# A nanobody at the loops of an NTF2 family protein

An arginine stands out in a surface loop of the target, a nuclear transport factor 2 (NTF2) family protein from Microbacterium. Its charge sits among tyrosine, glycine and isoleucine, with a second loop and a nonpolar strand nearby. The binder is a 121-residue nanobody. All structures and binding changes here are computational predictions, not observations.

Target sequence: MDELTWQDLQEIQELKAQYFYWMDNKKWEALRRVFTDDARFEGFPFEMTGPDDWVDGLRSFFTGVVSQHRGTNPRFRQVADRKVRGIWSMTDHLTWEPDAKVYRGIEIPGMYGLYGYGYYEEEYVRTEAGWRIEFMRLTRVRIDPLVDLKVPTPAYDTPAPTLDWV

Starting nanobody: QVQLQESGGGLVQPGGSLRLSCAASGRISSFDVSSWFRQAPGKEREFVAVAVWDINYSFYADSVQGRFTVSRDDAKNTVYLQMNSLKPEDTAVYYCAINRLTSAKEIKDYWGQGTQVTVSS

Predicted complex (target, then binder):
């Protein structure tokens, strides 16, 4: 079994950063490429048959949502040749318009967003095209509903991020 | 699949109280959203209350805020609507509902058959 290198760890961290960036910027085709075709998912409120279903579900739920997801403090362990387990501390901040059907796919009166806290528990595999996620479990430790949204938005003239900067 | 049955309705005097029960034939998941609606004769169904169990969030229609409370008993797979300080305007058939996400794109709505609440002298 080849030992895990610093470059492997950097590439896995880059992969997970791309996962967050594509999701927050609604680049669903790019997000799909983060996963292997046989990727498995746990900790989501619906049954799915693979990453296509998972991405389609997110596309549907995030219509009208502004999201910011963060992963921090990763820990990694090699578990087989070209296979790594990782755990990330996770936070997310979601906001939506009052009439949006966001949380659980329905309109929840009085709720305009959430702060979420938890973990991503993942498995990565090295493919010919690089590292990919083949298993992802989201564990929710805490979700705080936003019922009086006071978070400022940027001024209207704030430029959008340059999605191809890197 | 989940089947829902309401109970606890009846005739009550103004200012009285009732507790409605919504018994489920299967487990109510923390991912489910539970709601109560009511329909008076000749009127459209109106929202009464919603509970989102995994985040302990509840919301009430203005007409019932402060008088009605949603709760559940996980061991009994039952959702409750405690109705206090009842008014004649609360007279209606009350329905419980559960919204469940069953696939990436599919939401199933489960409804009870309703229970009559009548508030009169």
């Amino acid at each position: 079994m080849d030992e895990l290198t610093w470059q492997d760890l950097q590439e896995i961290q880059e992969l997970k950063a791309q996962y967050f960036y594509w999701m927050d910027n609604k680049k669903w085709e790019a997000l799909r490429r983060v996963f292997t075709d046989d990727a498995r998912f746990e900790g989501f409120p619906f049954e799915m048959t693979g990453p296509d279903d998972w991405v389609d579900g997110l596309r549907s739920f995030f219509t009208g949502v502004v999201s910011q997801h963060r992963g921090t403090n990763p820990r990694f362990r090699q578990v087989a040749d070209r296979k790594v387990r990782g755990i990330w501390s996770m936070t997310d901040h979601l906001t939506w318009e009052p009439d949006a059907k966001v949380y659980r796919g329905i309109e929840i009166p009085g709720m305009y967003g959430l702060y979420g806290y938890g973990y991503y528990e993942e498995e990565y595999v090295r493919t010919e095209a690089g590292w990919r996620i083949e298993f992802m479990r989201l564990t929710r430790v805490r979700i705080d509903p936003l019922v009086d949204l006071k978070v400022p938005t940027p001024a209207y003239d704030t430029p959008a991020p340059t999605l191809d900067w890197v | 699949q989940v089947q829902l049955q309401e109970s606890g309705g009846g005739l009550v005097q103004p200012g009285g109280s009732l507790r409605l029960s919504c018994a489920a034939s299967g487990r109510i998941s923390s991912f489910d959203v539970s709601s109560w609606f009511r329909q008076a004769p000749g009127k459209e169904r109106e929202f009464v209350a919603v509970a989102v169990w995994d985040i302990n969030y509840s919301f009430y229609a203005d007409s019932v805020q402060g008088r009605f409370t949603v709760s559940r008993d996980d061991a009994k797979n039952t959702v409750y609507l405690q109705m206090n300080s009842l008014k004649p305007e609360d007279t209606a058939v009350y329905y419980c509902a559960i919204n469940r996400l069953t696939s990436a794109k599919e939401i199933k709505d489960y409804w009870g058959q309703g229970t009559q609440v009548t508030v009169s002298s």

Numbering runs sequentially along each chain and follows no antibody scheme. Substitutions are always in the binder, and each mutant is built on, and compared with, the best design so far.

## Around the target's Phe46 loop

The first mutant, p.Leu101Gln + p.Thr102Val, alters CDR3. Leu101 rests against target Pro45, Phe46 and Phe61, while Thr102 only grazes Phe46 and Glu47. Modelled in complex with the target, this mutant is seemingly a stronger binder, and both substitutions are kept. Gln101 lies against target Phe46 and Arg104, and Val102 remains peripheral. An amide may suit a spot beside arginine better than leucine does, although either substitution could be responsible.

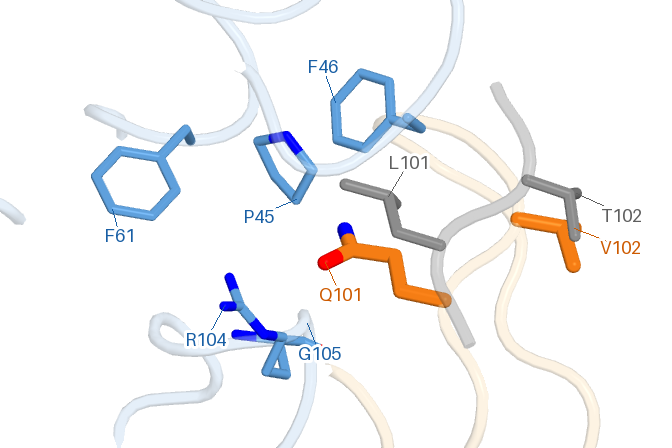
The p.Leu101Gln + p.Thr102Val site, with old side chains in gray, new ones in orange, and target residues including Pro45, Phe46, Phe61 and Arg104 in blue. The close-ups each come from a single predicted structure, whose polar contacts are dashed; the description keeps to bonds found in a majority of the models.

In p.Phe31Leu + p.Ile107Asn, CDR1's Phe31 starts out touching target Pro45 and Arg104, with a backbone hydrogen bond to the latter, and CDR3's Ile107 covers target Gly105 and Ile106. Predicted binding is impaired. Leu31 still reaches target Phe44, Pro45 and Arg104, but Asn107 finds no lasting partner. Less nonpolar surface at either position may account for the decline.

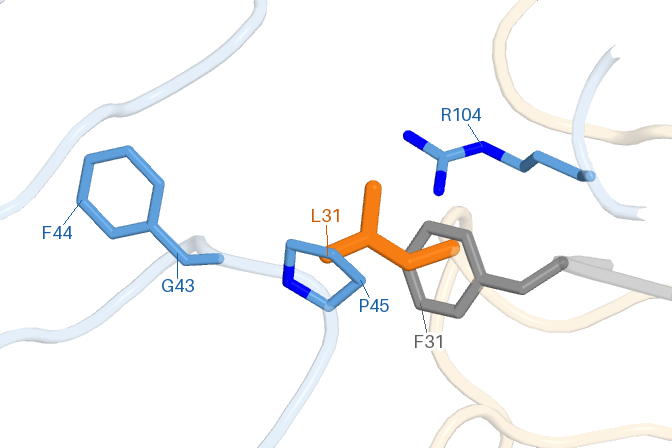
The p.Phe31Leu substitution beside target Gly43, Phe44, Pro45 and Arg104.

The CDR3 pair p.Ala104Gln + p.Asp109Ala replaces an alanine lying on target Phe46 and Gly57 and an aspartate with no persistent target contact. The model says the pair strengthens the interface, and both are carried forward. Binder Gln104 retains the alanine's neighbours and hydrogen-bonds to Asp53 in a target helix, including its backbone. Ala109 stays out of contact. Glutamine's polar reach is a plausible cause, though removing a negative charge may also matter.

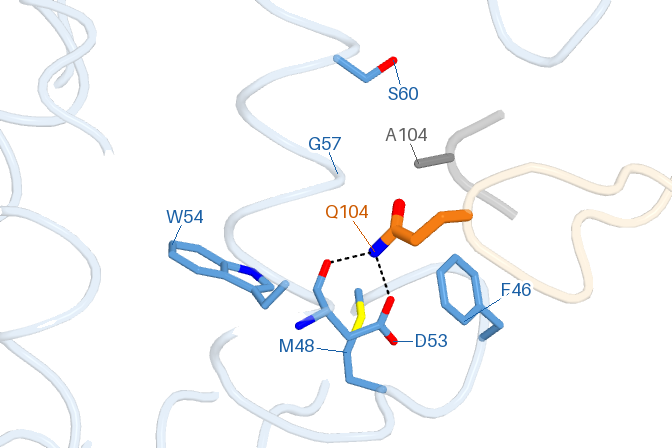
The p.Ala104Gln substitution with target Phe46, Asp53, Trp54 and Gly57.

## Facing target Tyr103 and Arg104

The mutant p.Asp54Ser + p.Gln101Met brings in CDR2. Asp54 forms a salt bridge with target Arg104, hydrogen-bonds to Tyr103 and touches Ile143, while binder Gln101 now sits on target Pro45 and Phe46. The computed outcome is a greatly destabilized complex. Ser54 hydrogen-bonds to target Tyr103 and Arg104, Met101 meets Phe46 and Arg104, and binder Ile55 slips off target Tyr103 and Pro145. Neutral hydrogen bonds may be a poor replacement for the charge pair, but methionine's share is unknown.

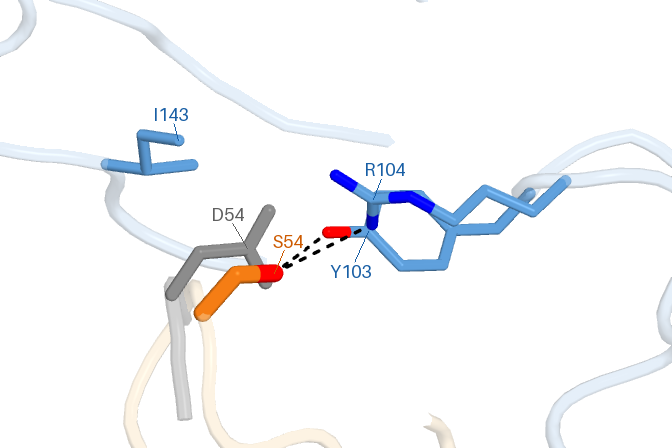
The p.Asp54Ser substitution facing target Tyr103, Arg104 and Ile143.

With p.Val33Tyr + p.Asp54Phe, the same aspartate changes together with CDR1's Val33, which leans on target Ile106. Carrying both, the binder is predicted to bind far less well than the best design so far. Tyr33 hydrogen-bonds to the backbone of target Gly105, and Phe54 spreads over target Tyr103, Arg104, Ile106 and Ile143. The added contact apparently cannot repay the lost salt bridge, and the rings may also crowd the loop.

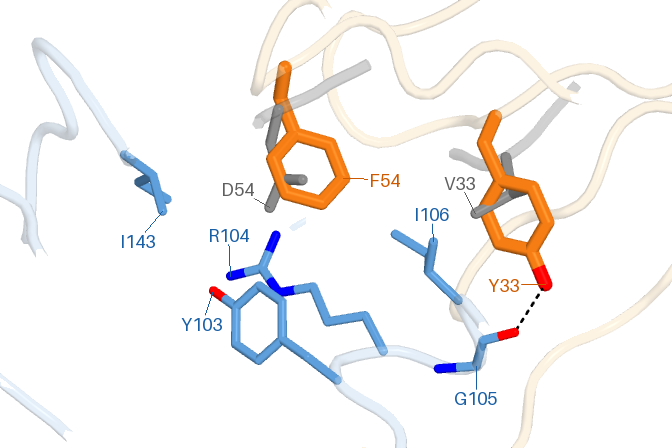
The p.Val33Tyr + p.Asp54Phe pair with target Tyr103, Arg104, Gly105, Ile106 and Ile143.

In p.Val33Ile + p.Ser103Ile, the valine on target Ile106 is replaced along with a CDR3 serine that merely brushes target Phe46. The modelled mutant appears to be a much weaker binder. Ile33 touches target Arg104 and Ile106, and Ile103 stays marginal. Elsewhere, binder Phe59 leaves target Pro109, and binder Gln104 loses its packing against target Asp53. The local contacts do not explain so large a drop.

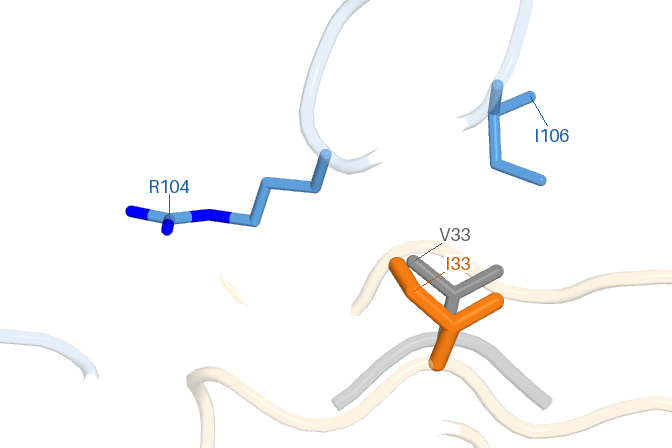
The p.Val33Ile substitution next to target Arg104 and Ile106.

The CDR2 mutant p.Val50Gly + p.Asp54Leu changes another valine resting on target Ile106, plus the aspartate paired with Arg104. Binding is computed to be severely impaired. Gly50 makes no stable contact, Leu54 keeps only target Ile143, and binder Phe31 and Ile55 come away from target Arg104 and Tyr103, respectively. Leucine resembles aspartate in shape but lacks its charge and hydrogen bonding, which may be costly, as may the space left by glycine.

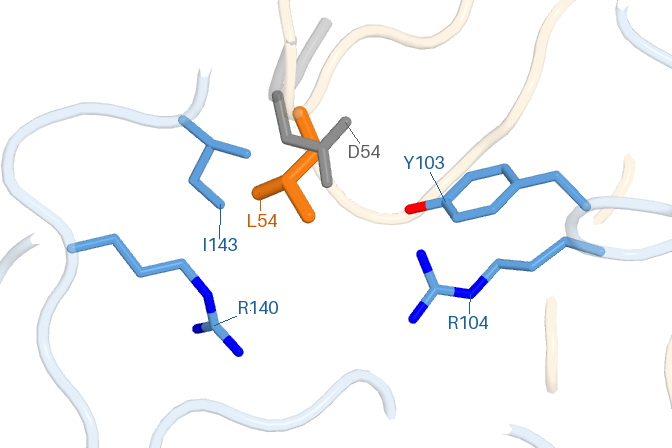
The p.Asp54Leu substitution among target Tyr103, Arg104, Arg140 and Ile143.

## CDR2 and the target's Pro145 strand

The single substitution p.Ile55Trp enlarges a residue nestled among target Tyr103, Ile143 and Pro145. According to the model, it greatly weakens the interface. Trp55 keeps those partners and adds target Met111, but binder Asp54 loses its hydrogen bond to target Tyr103 and its close fit against Tyr103 and Arg104. The bulky indole probably gains its own contact at its neighbour's expense.

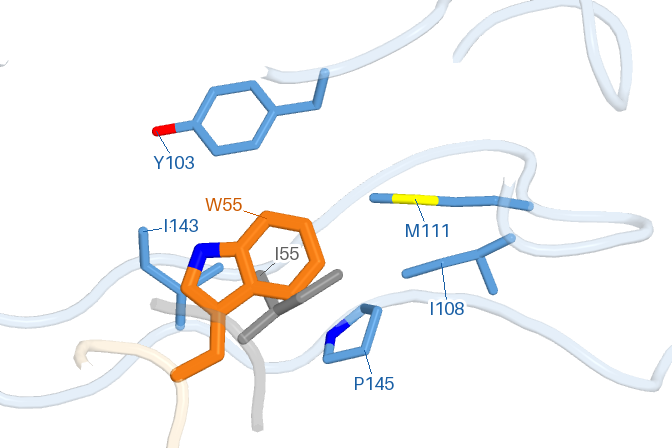
The p.Ile55Trp substitution with target Tyr103, Met111, Ile143 and Pro145.

In p.Tyr57Gly + p.Ser103Gly, the original tyrosine spans target Ile108 and Val147, and the serine skims target Phe46. The predicted result is a less stable complex. Gly57 has no lasting hold on the target, Gly103 remains at the fringe, and binder Phe59 parts from target Ile106 and Pro109. Uncovering a nonpolar patch is a likely cost, possibly compounded by the flexibility of glycine.

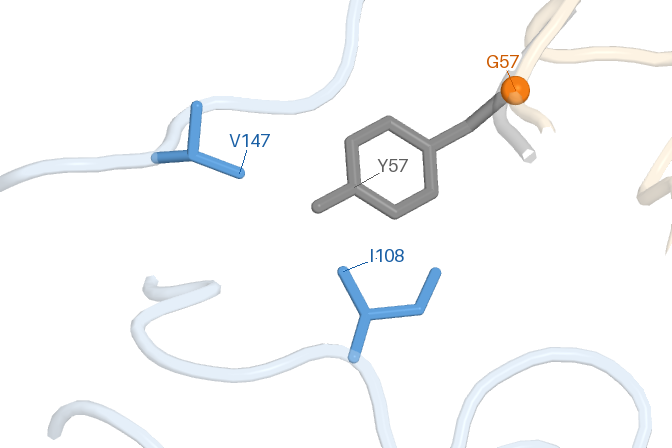
The p.Tyr57Gly substitution opposite target Ile108 and Val147.

Alone, p.Tyr57Arg exchanges that ring on target Ile108 and Val147 for a long, charged chain. With it, the binder is expected to bind less well than the best design so far. Arg57 touches only target Pro145, forming no salt bridge to nearby Asp148, and binder Phe59 again loses target Ile106 and Pro109. The tyrosine seems both to cover the patch and to support the neighbouring phenylalanine.

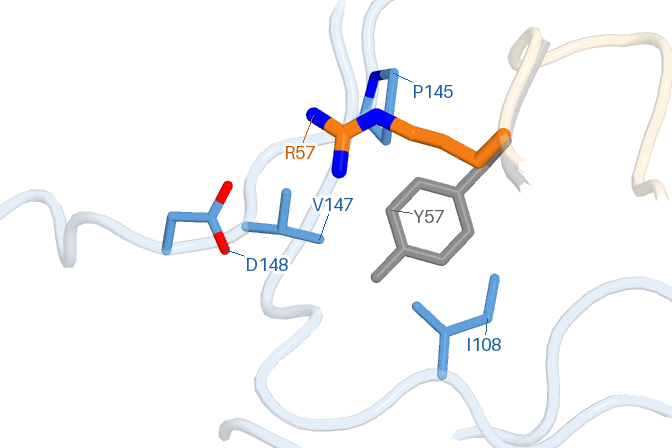
The p.Tyr57Arg substitution near target Ile108, Pro145, Val147 and Asp148.

The conservative pair p.Asp54Glu + p.Ile55Val lengthens the acid bonded to target Tyr103 and Arg104 and shortens the residue against target Tyr103, Ile143 and Pro145. In the modelled complex, this mutant is seemingly a weaker binder. Glu54 preserves the salt bridge but not the hydrogen bond to Tyr103, and Val55 touches target Met111 and Ile143. The decline is milder than in mutants with a neutral residue 54, suggesting that charge helps, though the accompanying substitutions differ.

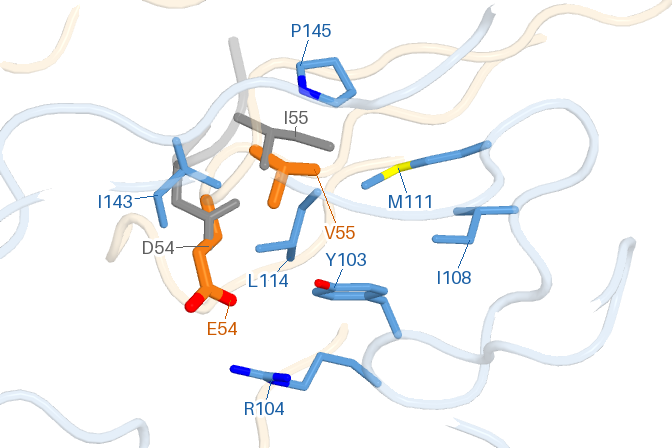
The p.Asp54Glu + p.Ile55Val pair with target Tyr103, Arg104, Met111, Ile143 and Pro145.

## Along the target's Arg104–Pro109 loop

The mutant p.Val33Pro returns to the CDR1 valine on target Ile106. Its computed effect is to stabilize the complex, and it is kept. Pro33 touches target Arg104 and Ile106. Binder Asn99 gains hydrogen bonds to the backbone of target Arg104 and Gly105, and binder Ile107 reaches that arginine, although binder Gln104 gives up its bond to the target Asp53 side chain. Since isoleucine at 33 touches the same residues, proline's benefit may come from backbone restraint that helps seat CDR3.

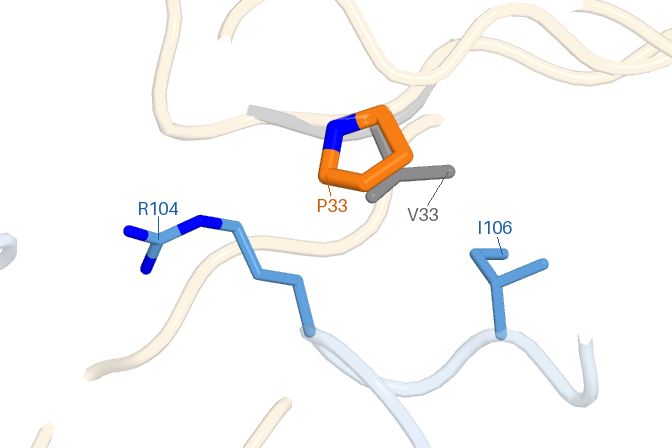
The p.Val33Pro substitution beside target Arg104 and Ile106.

The pair p.Phe31Leu + p.Phe59Ser replaces aromatic rings in CDR1 and CDR2. Phe31 now lies across target Gly43, Phe44, Pro45 and Arg104, and Phe59 across target Ile106, Ile108 and Pro109. In predicted binding, the mutant is impaired. Leu31 retains only target Pro45 and Arg104, Ser59 disengages, and binder Tyr57 loses target Pro145 and Val147. Broad rings probably cover these loops better, though neither substitution is tested alone.

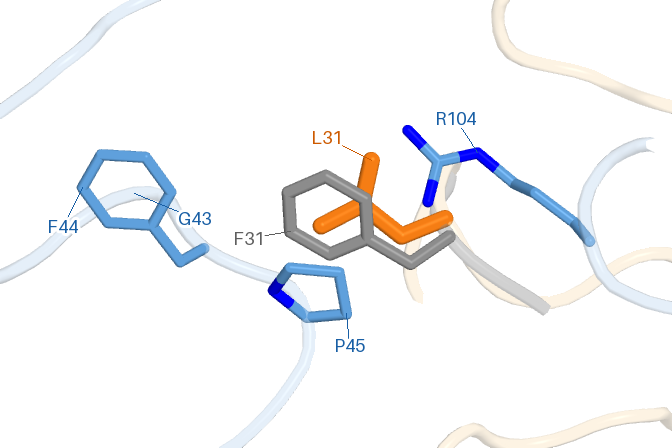
The p.Phe31Leu substitution with target Gly43, Phe44, Pro45 and Arg104.

In p.Ile107Phe, an aromatic ring replaces the CDR3 isoleucine lying against target Arg104 and Gly105. The model finds the interface about as strong as before, and isoleucine stays. Phe107 has the same partners, and binder Gln104 regains its hydrogen bond to the target Asp53 side chain. The position seems to accept either nonpolar shape without rewarding extra size.

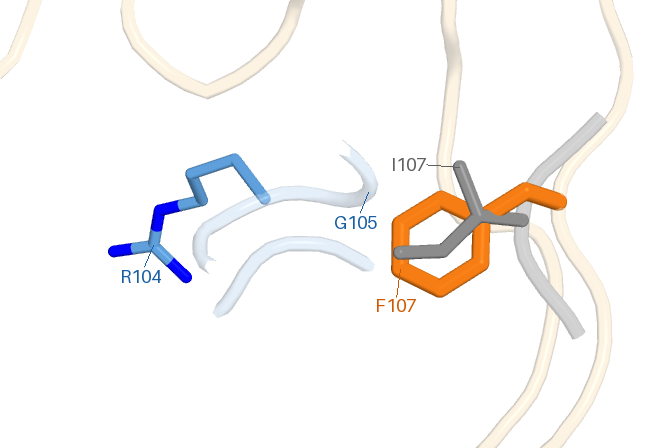
The p.Ile107Phe substitution against target Arg104 and Gly105.

The mutant p.Tyr57Glu + p.Ile107Tyr changes that isoleucine again, along with the tyrosine now covering target Ile108, Pro145 and Val147. The predicted outcome is a destabilized complex. Tyr107 still meets target Arg104 and Gly105, but Glu57 holds only target Pro145. Binder Phe59 loses target Ile106, and binder Asn99 its bond to target Gly105. As with arginine, a charged residue 57 probably suits the nonpolar patch poorly, though Tyr107 may contribute.

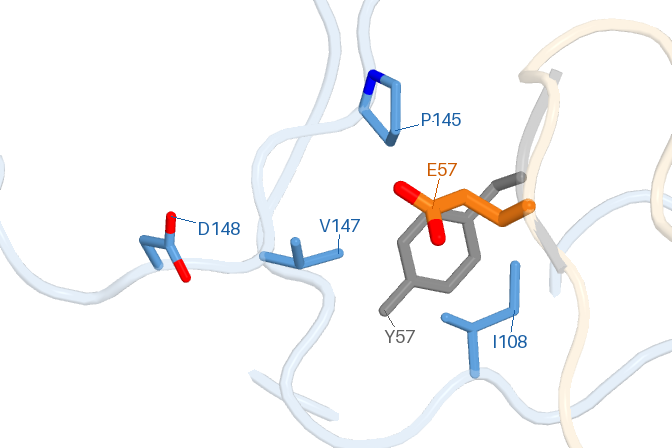
The p.Tyr57Glu substitution near target Ile108, Pro145, Val147 and Asp148.

## The interface as a whole

The best design overall carries p.Val33Pro + p.Leu101Gln + p.Thr102Val + p.Ala104Gln + p.Asp109Ala. It is predicted to bind far better than the starting nanobody, and its interface is modelled with confidence.

Final sequence: QVQLQESGGGLVQPGGSLRLSCAASGRISSFDPSSWFRQAPGKEREFVAVAVWDINYSFYADSVQGRFTVSRDDAKNTVYLQMNSLKPEDTAVYYCAINRQVSQKEIKAYWGQGTQVTVSS

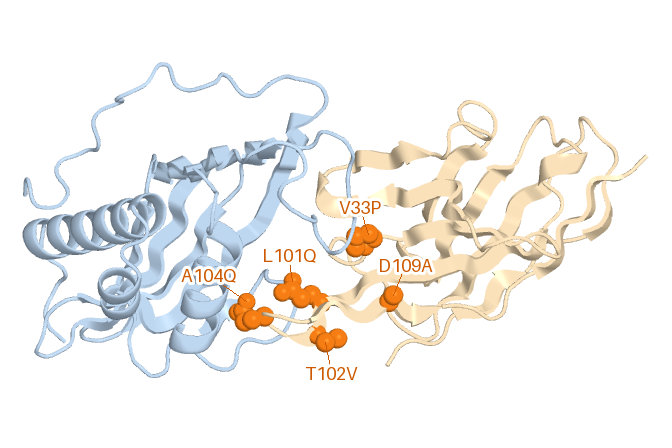
The final complex, with the target in pale blue, the binder in pale orange and side chains that differ from the start as orange spheres.

The predictions favor a binder that meets target Arg104 and Tyr103 with a short acid at position 54, surrounded by well-fitted nonpolar residues. These include isoleucine at 55, tyrosine at 57 and, on the evidence of paired substitutions only, valine at 50 and phenylalanines at 31 and 59. Proline is favored at 33, with binder Asn99 bonding to the target loop's backbone, while 107 accepts isoleucine or phenylalanine. Glutamines at binder positions 101 and 104 appear to suit the area around target Phe46, though each arrives with a second substitution.

The predictions disfavor tryptophan at 55, glycine or a charge at 57, and every tested combination that replaces Asp54, especially those that remove its charge. They also caution against enlarging a side chain merely to touch more of the target, since the new contact can displace what its neighbours already provide.